User: The target is a cyclic diguanosine monophosphate-binding protein from Aquisalimonas, possibly just one domain of it, and the binder is an 82-residue minibinder.

Target sequence: MAPSTERRQFSRIQFDSPARLNTAADTLDVRIVDISLKGVLVLLPETGTVSDAEQCRLDIPLTDELHIEMTLEAAHRRDQRVGFHCTHIDIESMGHLRRLVELNLGDADILRRELAEMADEGHASS

Starting binder: SIEEIIKEIKKTKKEIENLFKISEEMKKEIEEAKKKGEDTKELEKELKVLNIKIIKLRMYLEELVKELKEEGGGEYLPILFN

In silico complex, binder last:
């Protein structure tokens, strides 16, 4: 496995997007500051709060039909900025995020490989 | 029909490739602007919108490939993607 490929898929990208954060106490309208496959930095609304190590569910609606959903654990907070570790992400959301990260880095190696793999009838669906 | 699905696959694949080239160019423009100390906020917003569009088109292409296989046209896939 190539080290540069592994580093790139875990890269943090700046990603200013609205999102919804489901905490134990509330559903908060938040903004994403940056994101990677391993974690996300979130800007909470002025009155929002998240407890240390709290497990939260994040929904990023890129479009009406295209969502990235992540299960997160709060790791650190500085004012209204909370850093989360990603503890779970489903296969569809992971695919969307990988593609988004790669494209934001100016490369489409994953996209080109996936397009080529669609040609293989036996491998594309299962 | 199989013929119509094939036509749409070709169109969608070409569009994705064209948009990827534009996305790569925008990333280069953003990096150059950052070196000059310029504000890149609007360019990064546009890049985000473009990259989301590429992802949507990829999903659509995957659906077209699924439809082609369901119609019995899976044997055409190697040629369409080579």
């Amino acid at each position: 496995m190539a080290p540069s490929t592994e580093r790139r898929q875990f890269s943090r990208i700046q990603f200013d997007s609205p999102a919804r954060l489901n905490t134990a106490a509330d559903t908060l309208d938040v903004r994403i500051v940056d994101i990677s496959l391993k974690g996300v930095l979130v800007l909470l609304p002025e009155t929002g709060t998240v407890s240390d190590a709290e497990q939260c569910r994040l929904d990023i609606p890129l479009t009406d039909e295209l969502h990235i959903e992540m299960t997160l654990e709060a790791a650190h907070r500085r004012d209204q900025r909370v850093g989360f570790h990603c503890t779970h992400i489903d296969i569809e959301s992971m695919g969307h995020l990988r593609r988004l990260v790669e494209l934001n880095l100016g490369d489409a190696d994953i996209l080109r490989r996936e397009l080529a793999e669609m040609a293989d009838e036996g491998h594309a669906s299962s | 029909s199989i013929e119509e699905i094939i036509k749409e696959i070709k169109k969608t694949k070409k569009e994705i490739e064209n948009l990827f080239k534009i996305s790569e160019e925008m990333k280069k423009e953003i990096e150059e602007a950052k070196k000059k100390g310029e504000d890149t906020k609007e360019l990064e917003k546009e890049l985000k919108v473009l990259n989301i569009k590429i992802i949507k088109l990829r999903m659509y292409l995957e659906e077209l490939v699924k439809e082609l296989k369901e119609e019995g046209g899976g044997e055409y896939l190697p040629i369409l993607f080579n």

What is the site like?

Model: It is mostly helical. The target offers hydrophobic side chains such as Leu100, Leu103, Leu115 and Met118 among the charged Arg99, Arg112 and Glu114. A loop carrying Leu62, Thr63 and Leu66 and a strand carrying Phe15 and Asp16 also contribute. All structures and outcomes here are computed rather than measured, so read every effect on binding as a prediction.

User: The first round pairs L61N and F81W. Binder Leu61, in helix 2, touches target Met118, while Phe81, in helix 3, rests on target Leu115, Met118 and Ala119. How does the variant rank against the starting baseline?

Model: Far below it in predicted binding. No reliable bound structure emerges. Polar asparagine and bulky tryptophan could each disturb this hydrophobic patch, but their effects cannot be separated.

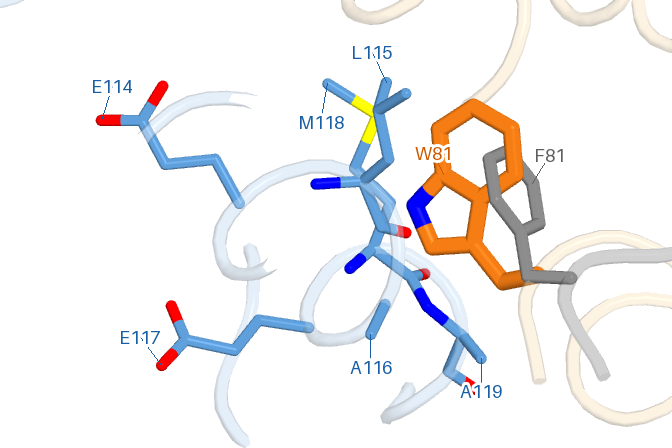
F81W overlaid on the earlier pose, with the old side chain gray, the new one orange and target residues, including Leu115, Met118 and Ala119, blue. Throughout, dashed lines are the polar contacts of just the one model drawn; the text counts only contacts that most of the models share.

User: Do L61M and F81Y, replacing the same two residues beside target Met118, strengthen binding?

Model: No, predicted binding gets much weaker, and the binder's placement is uncertain. Both substitutions are fairly conservative, which suggests that at least one position is sensitive to shape or polarity.

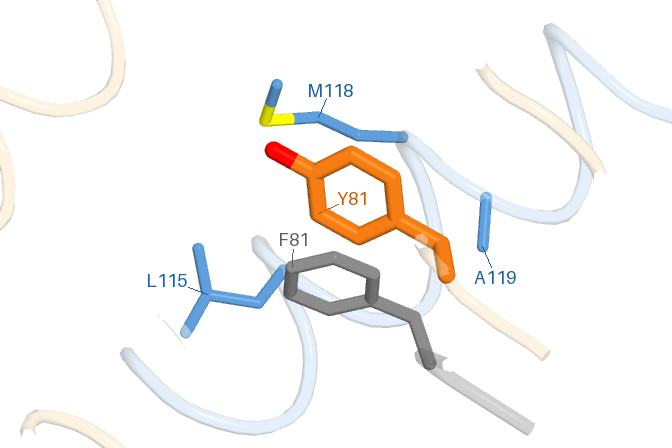
F81Y beside target Leu115, Met118 and Ala119.

User: Judge I55V with E62L, both in helix 2. Binder Ile55 contacts target Leu66, Arg99, Leu100 and Leu103, and Glu62 contacts target Met118. Does binding drop?

Model: Yes, it is predicted to drop sharply, with no dependable complex to inspect. One mutation trims a central side chain and the other removes a charge, and this round alone cannot apportion the loss.

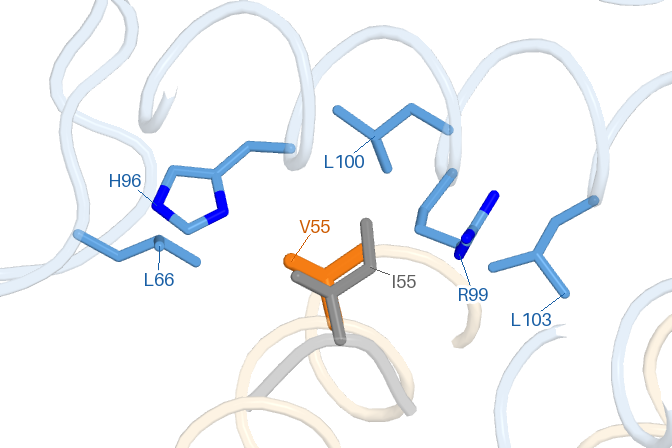
I55V among target Leu66, His96, Arg99, Leu100 and Leu103.

User: Binder Lys48, in helix 2, lies against target Phe15 and hydrogen-bonds to the Asp16 backbone. Where does K48E rank?

Model: About level with the baseline in the predictions, so it is not kept. Glutamate still touches Phe15 but loses the hydrogen bond, probably because its carboxylate cannot donate one.

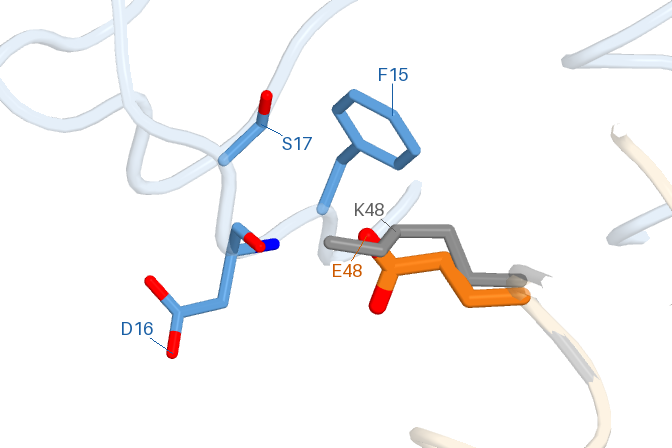
K48E near target Phe15, Asp16 and Ser17.

User: Binder Lys56, in helix 2, leans on Thr63 in the target loop. Does K56L strengthen binding?

Model: No, computed binding is far weaker, and the binder has no well-defined position. Lysine's flexible stem and charged tip may suit this polar spot better than a branched hydrocarbon does.

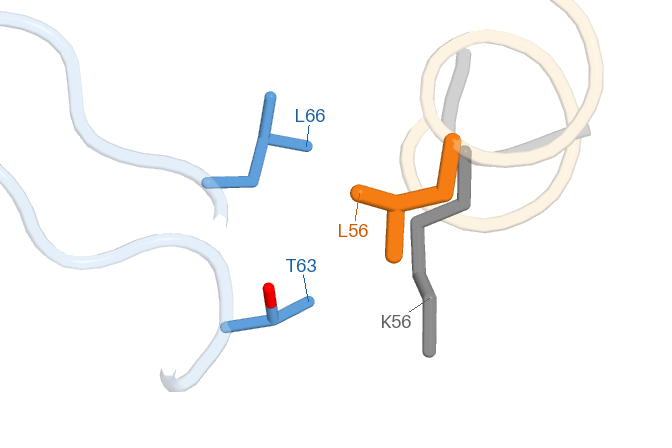
K56L overlaid on the earlier pose, near target Thr63 and Leu66.

User: Judge L77Q, in helix 3, where the binder's leucine touches target Ala119. Does binding drop?

Model: Yes, predicted binding drops. Glutamine only grazes target Glu121, and binder Phe81 loses its Ala119 contact, although binder Lys13 and Ile16 now reach target Leu115. The leucine probably helps seat helix 3.

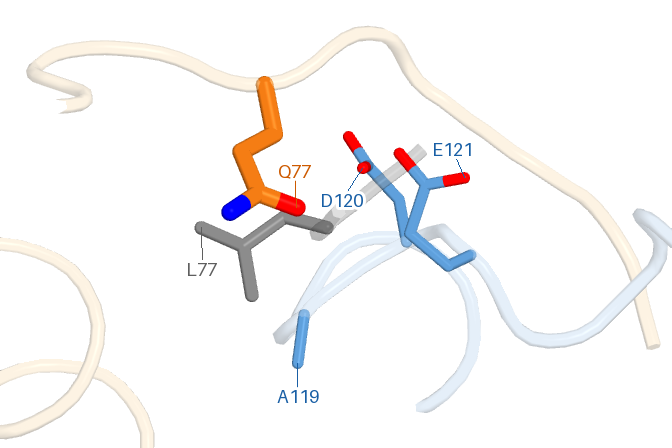
L77Q near target Ala119, Asp120 and Glu121, with the old binder overlaid on the new pose.

User: Binder Arg58, in helix 2, forms a salt bridge with target Glu114 and touches Leu111 and the similarly charged Arg99. How does R58L rank?

Model: Far below the baseline, as modelled, with no trustworthy bound arrangement. Leucine would remove any repulsion from Arg99, but the salt bridge and arginine's reach appear to matter more.

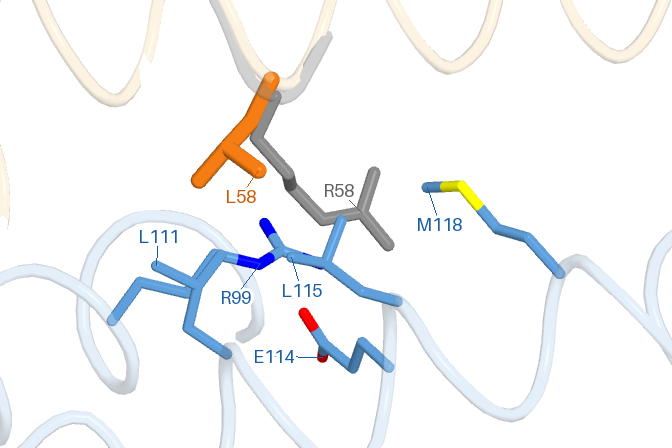
R58L overlaid on the earlier pose, near target Arg99, Leu111 and Glu114.

User: Back to binder Lys48, against target Phe15 and the Asp16 backbone. Does K48Q strengthen binding?

Model: Yes, it strengthens predicted binding and joins the baseline. Glutamine keeps both the Phe15 contact and the hydrogen bond. A neutral amide may be cheaper to shield from water than lysine's charge, and unlike glutamate it can still donate a hydrogen bond.

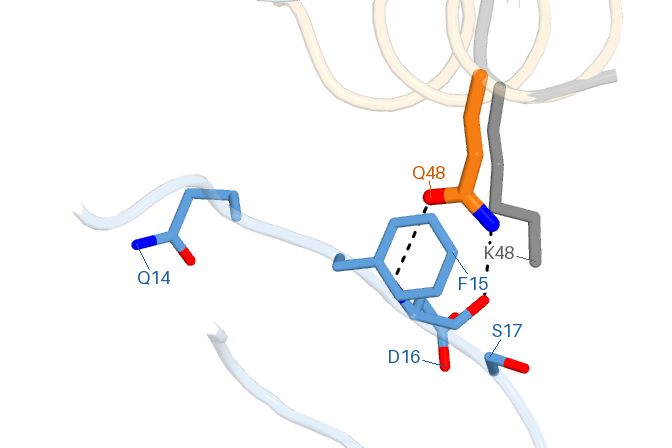
K48Q alongside target Gln14, Phe15, Asp16 and Ser17.

User: Judge L47Y with I55F, in helix 2. Binder Leu47 has no consistent target contact, while Ile55 sits among target Leu66, Arg99, Leu100 and Leu103. Does binding drop?

Model: Yes, a steep drop is predicted, and the complex cannot be modelled reliably. Phenylalanine may overfill the space among those leucines, though the tyrosine could also contribute.

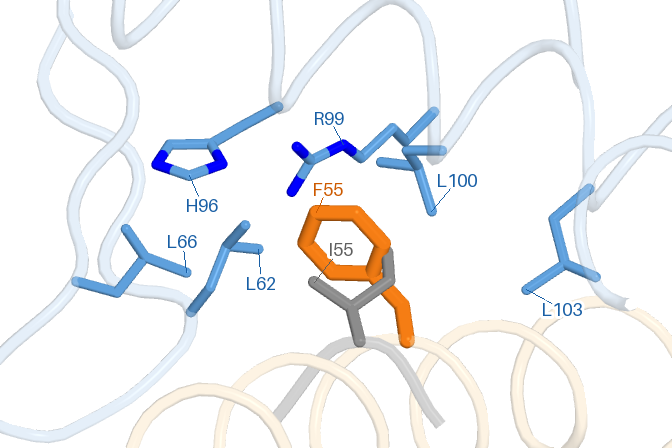
I55F amid target Leu62, Leu66, Leu100 and Leu103.

User: How does I55V alone rank, within that same cluster of target leucines?

Model: Above the baseline in predicted binding, so it is carried forward with K48Q. Valine touches target Leu66 and Leu100, giving up Arg99 and Leu103. The smaller side chain may let the helix settle more comfortably. This also casts suspicion on E62L in the earlier pair, although that design lacks K48Q.

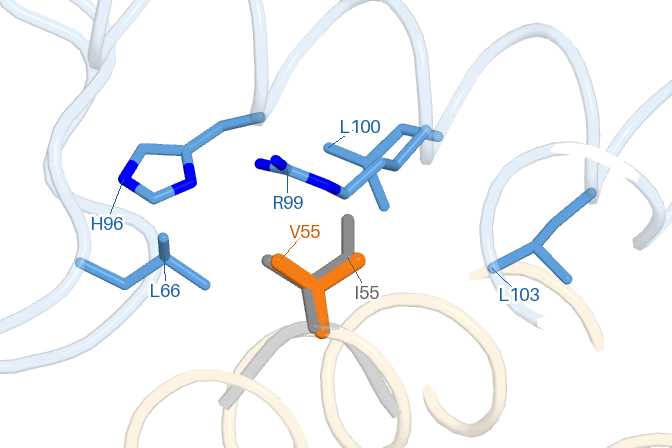
I55V facing target Leu66, His96, Arg99, Leu100 and Leu103.

User: Binder Lys27, in helix 1, runs along target Asn104, Leu105 and Gly106 and hydrogen-bonds to the Asn104 backbone. Does K27L strengthen binding?

Model: No, binding is expected to weaken greatly, and no convincing placement remains. Lysine probably caps exposed carbonyls at the end of a target helix, which a leucine side chain cannot do.

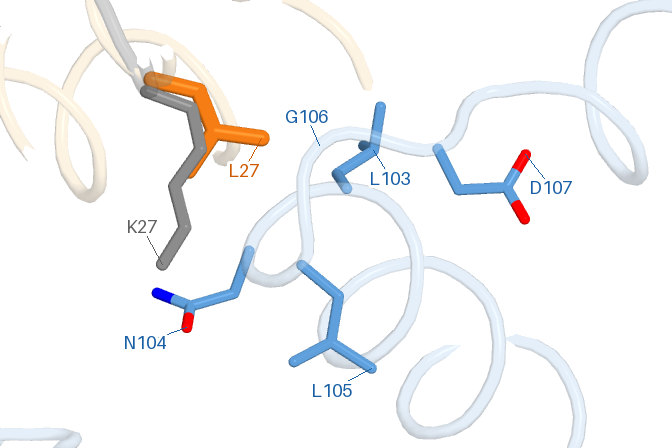
K27L overlaid on the earlier pose, near target Asn104, Leu105 and Gly106.

User: Judge F20L with L47F. Binder Phe20, in helix 1, contacts target Ala108, Leu111, Arg112 and Leu115, and Leu47 now just brushes target Asn104. Does binding drop?

Model: No, it climbs in the predictions, and both mutations enter the baseline. Leu20 keeps those partners except Leu115, and Phe47 rests against Asn104. Binder Glu24 gains contact with target Ala108 while approaching the like-charged Asp109, and binder Lys69 loses a salt bridge to target Glu121. A better fit at position 20, fuller contact at 47, or both could explain the gain.

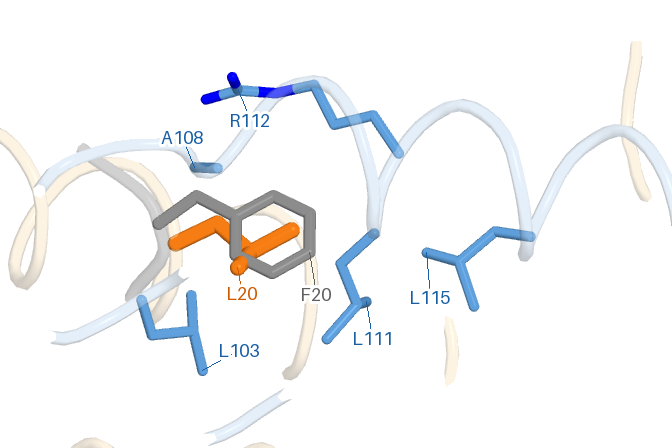
F20L beside target Ala108, Leu111, Arg112 and Leu115.

User: Binder Met59, in helix 2, touches target Glu65, Leu66 and His96. Where does M59V rank?

Model: Roughly level with the baseline, as computed, so methionine stays. Valine only skims Leu66 and His96, suggesting that the longer side chain's contacts add little overall.

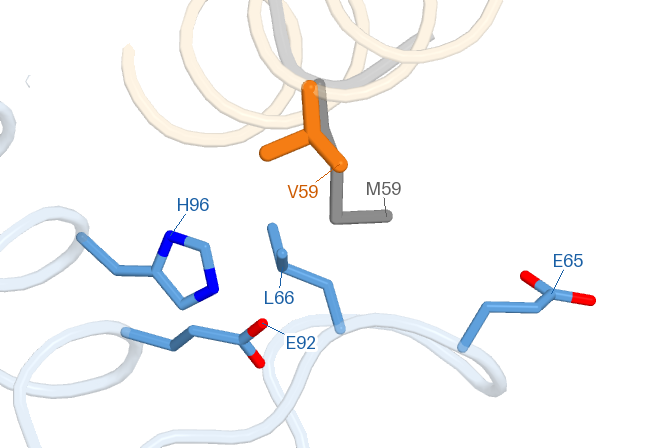
M59V near target Glu65, Leu66, Glu92 and His96.

User: Binder Lys21, in helix 1, makes only glancing contact with target Arg112. Does K21D strengthen binding?

Model: No, predicted binding stays about the same, and the mutation is not kept. Aspartate forms a salt bridge with Arg112, while binder Arg58 loses contact with target Met118. The changes may offset each other, or water may screen the new charge pair.

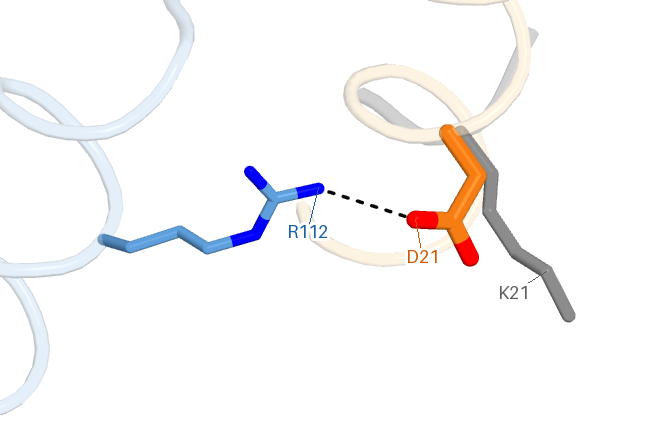
K21D next to target Arg112.

User: Judge K56V, replacing the binder lysine that lies against target Thr63. Does binding drop?

Model: Yes, modelled binding drops heavily, leaving the bound geometry uncertain. Valine and leucine fare alike, which points to a need for length or charge, though the Thr63 contact alone does not explain so large a loss.

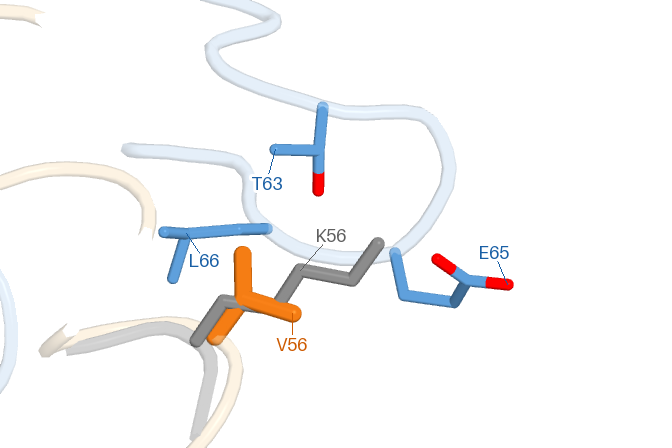
K56V overlaid on the earlier pose, near target Thr63, Glu65 and Leu66.

User: Binder Ile16, in helix 1, sits against target Leu115. How does I16A rank?

Model: Far below the baseline in predicted binding, with no credible complex. Alanine is probably too short to cover Leu115, and it may also loosen the binder's own helix packing.

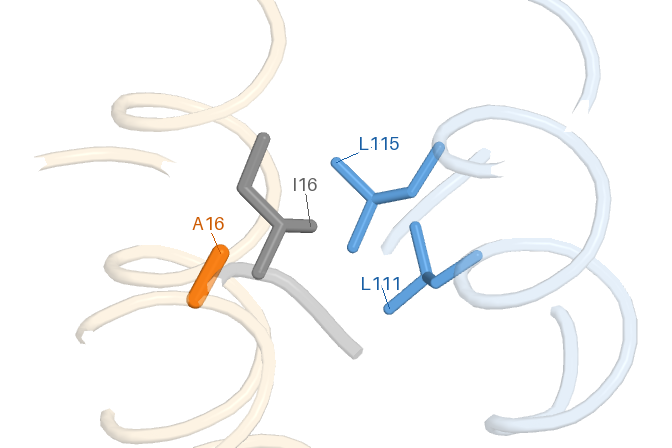
I16A beside target Leu111 and Leu115.

User: Which design comes out best overall?

Model: The one carrying F20L, L47F, K48Q and I55V. Its predicted binding is far better than the starting design's, and its interface is modelled with confidence.

Final binder: SIEEIIKEIKKTKKEIENLLKISEEMKKEIEEAKKKGEDTKELEKEFQVLNIKIVKLRMYLEELVKELKEEGGGEYLPILFN

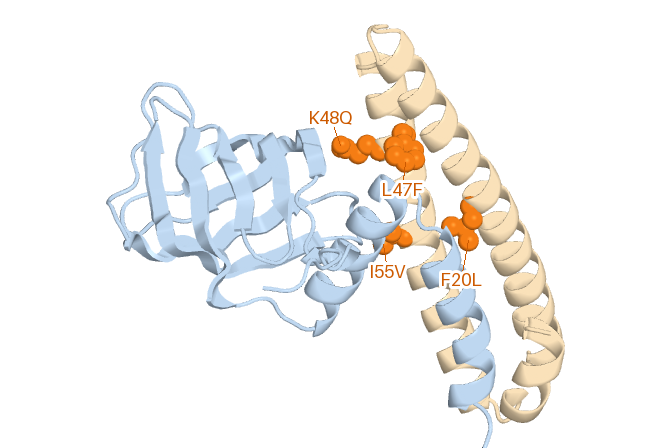
The final complex, with the target pale blue, the binder pale orange and side chains that differ from the start as orange spheres.

User: What does this target want from a binder?

Model: The predictions favor closely sized hydrophobic side chains bordered by specific polar contacts. In binder helix 2, valine is preferred over isoleucine at position 55, facing target Leu66, His96 and Leu100. Binder Ile52 covers target Leu62, and binder Asn51 and Ile54 meet target Leu103, though these positions are untested. The target's Leu115 and Met118 patch is served by binder Ile16, Leu61 and Phe81, with leucine preferred over glutamine at nearby position 77. Binder Leu20 and Phe47 are favored as a pair.

Among the binder's polar residues, the predictions favor neutral Gln48 at the target's Asp16 backbone, Lys27 at its Asn104 backbone, Arg58 at its Glu114 and Lys56 beside its Thr63. Binder positions 21 and 59 appear more tolerant, and an added salt bridge need not help.

The predictions argue against swapping binder Lys27, Lys56 or Arg58 for branched hydrophobic residues, or shrinking Ile16 to alanine. They also suggest caution over an aromatic ring at 55, leucine at 62 and changes at 61 and 81, although that evidence comes from paired mutations.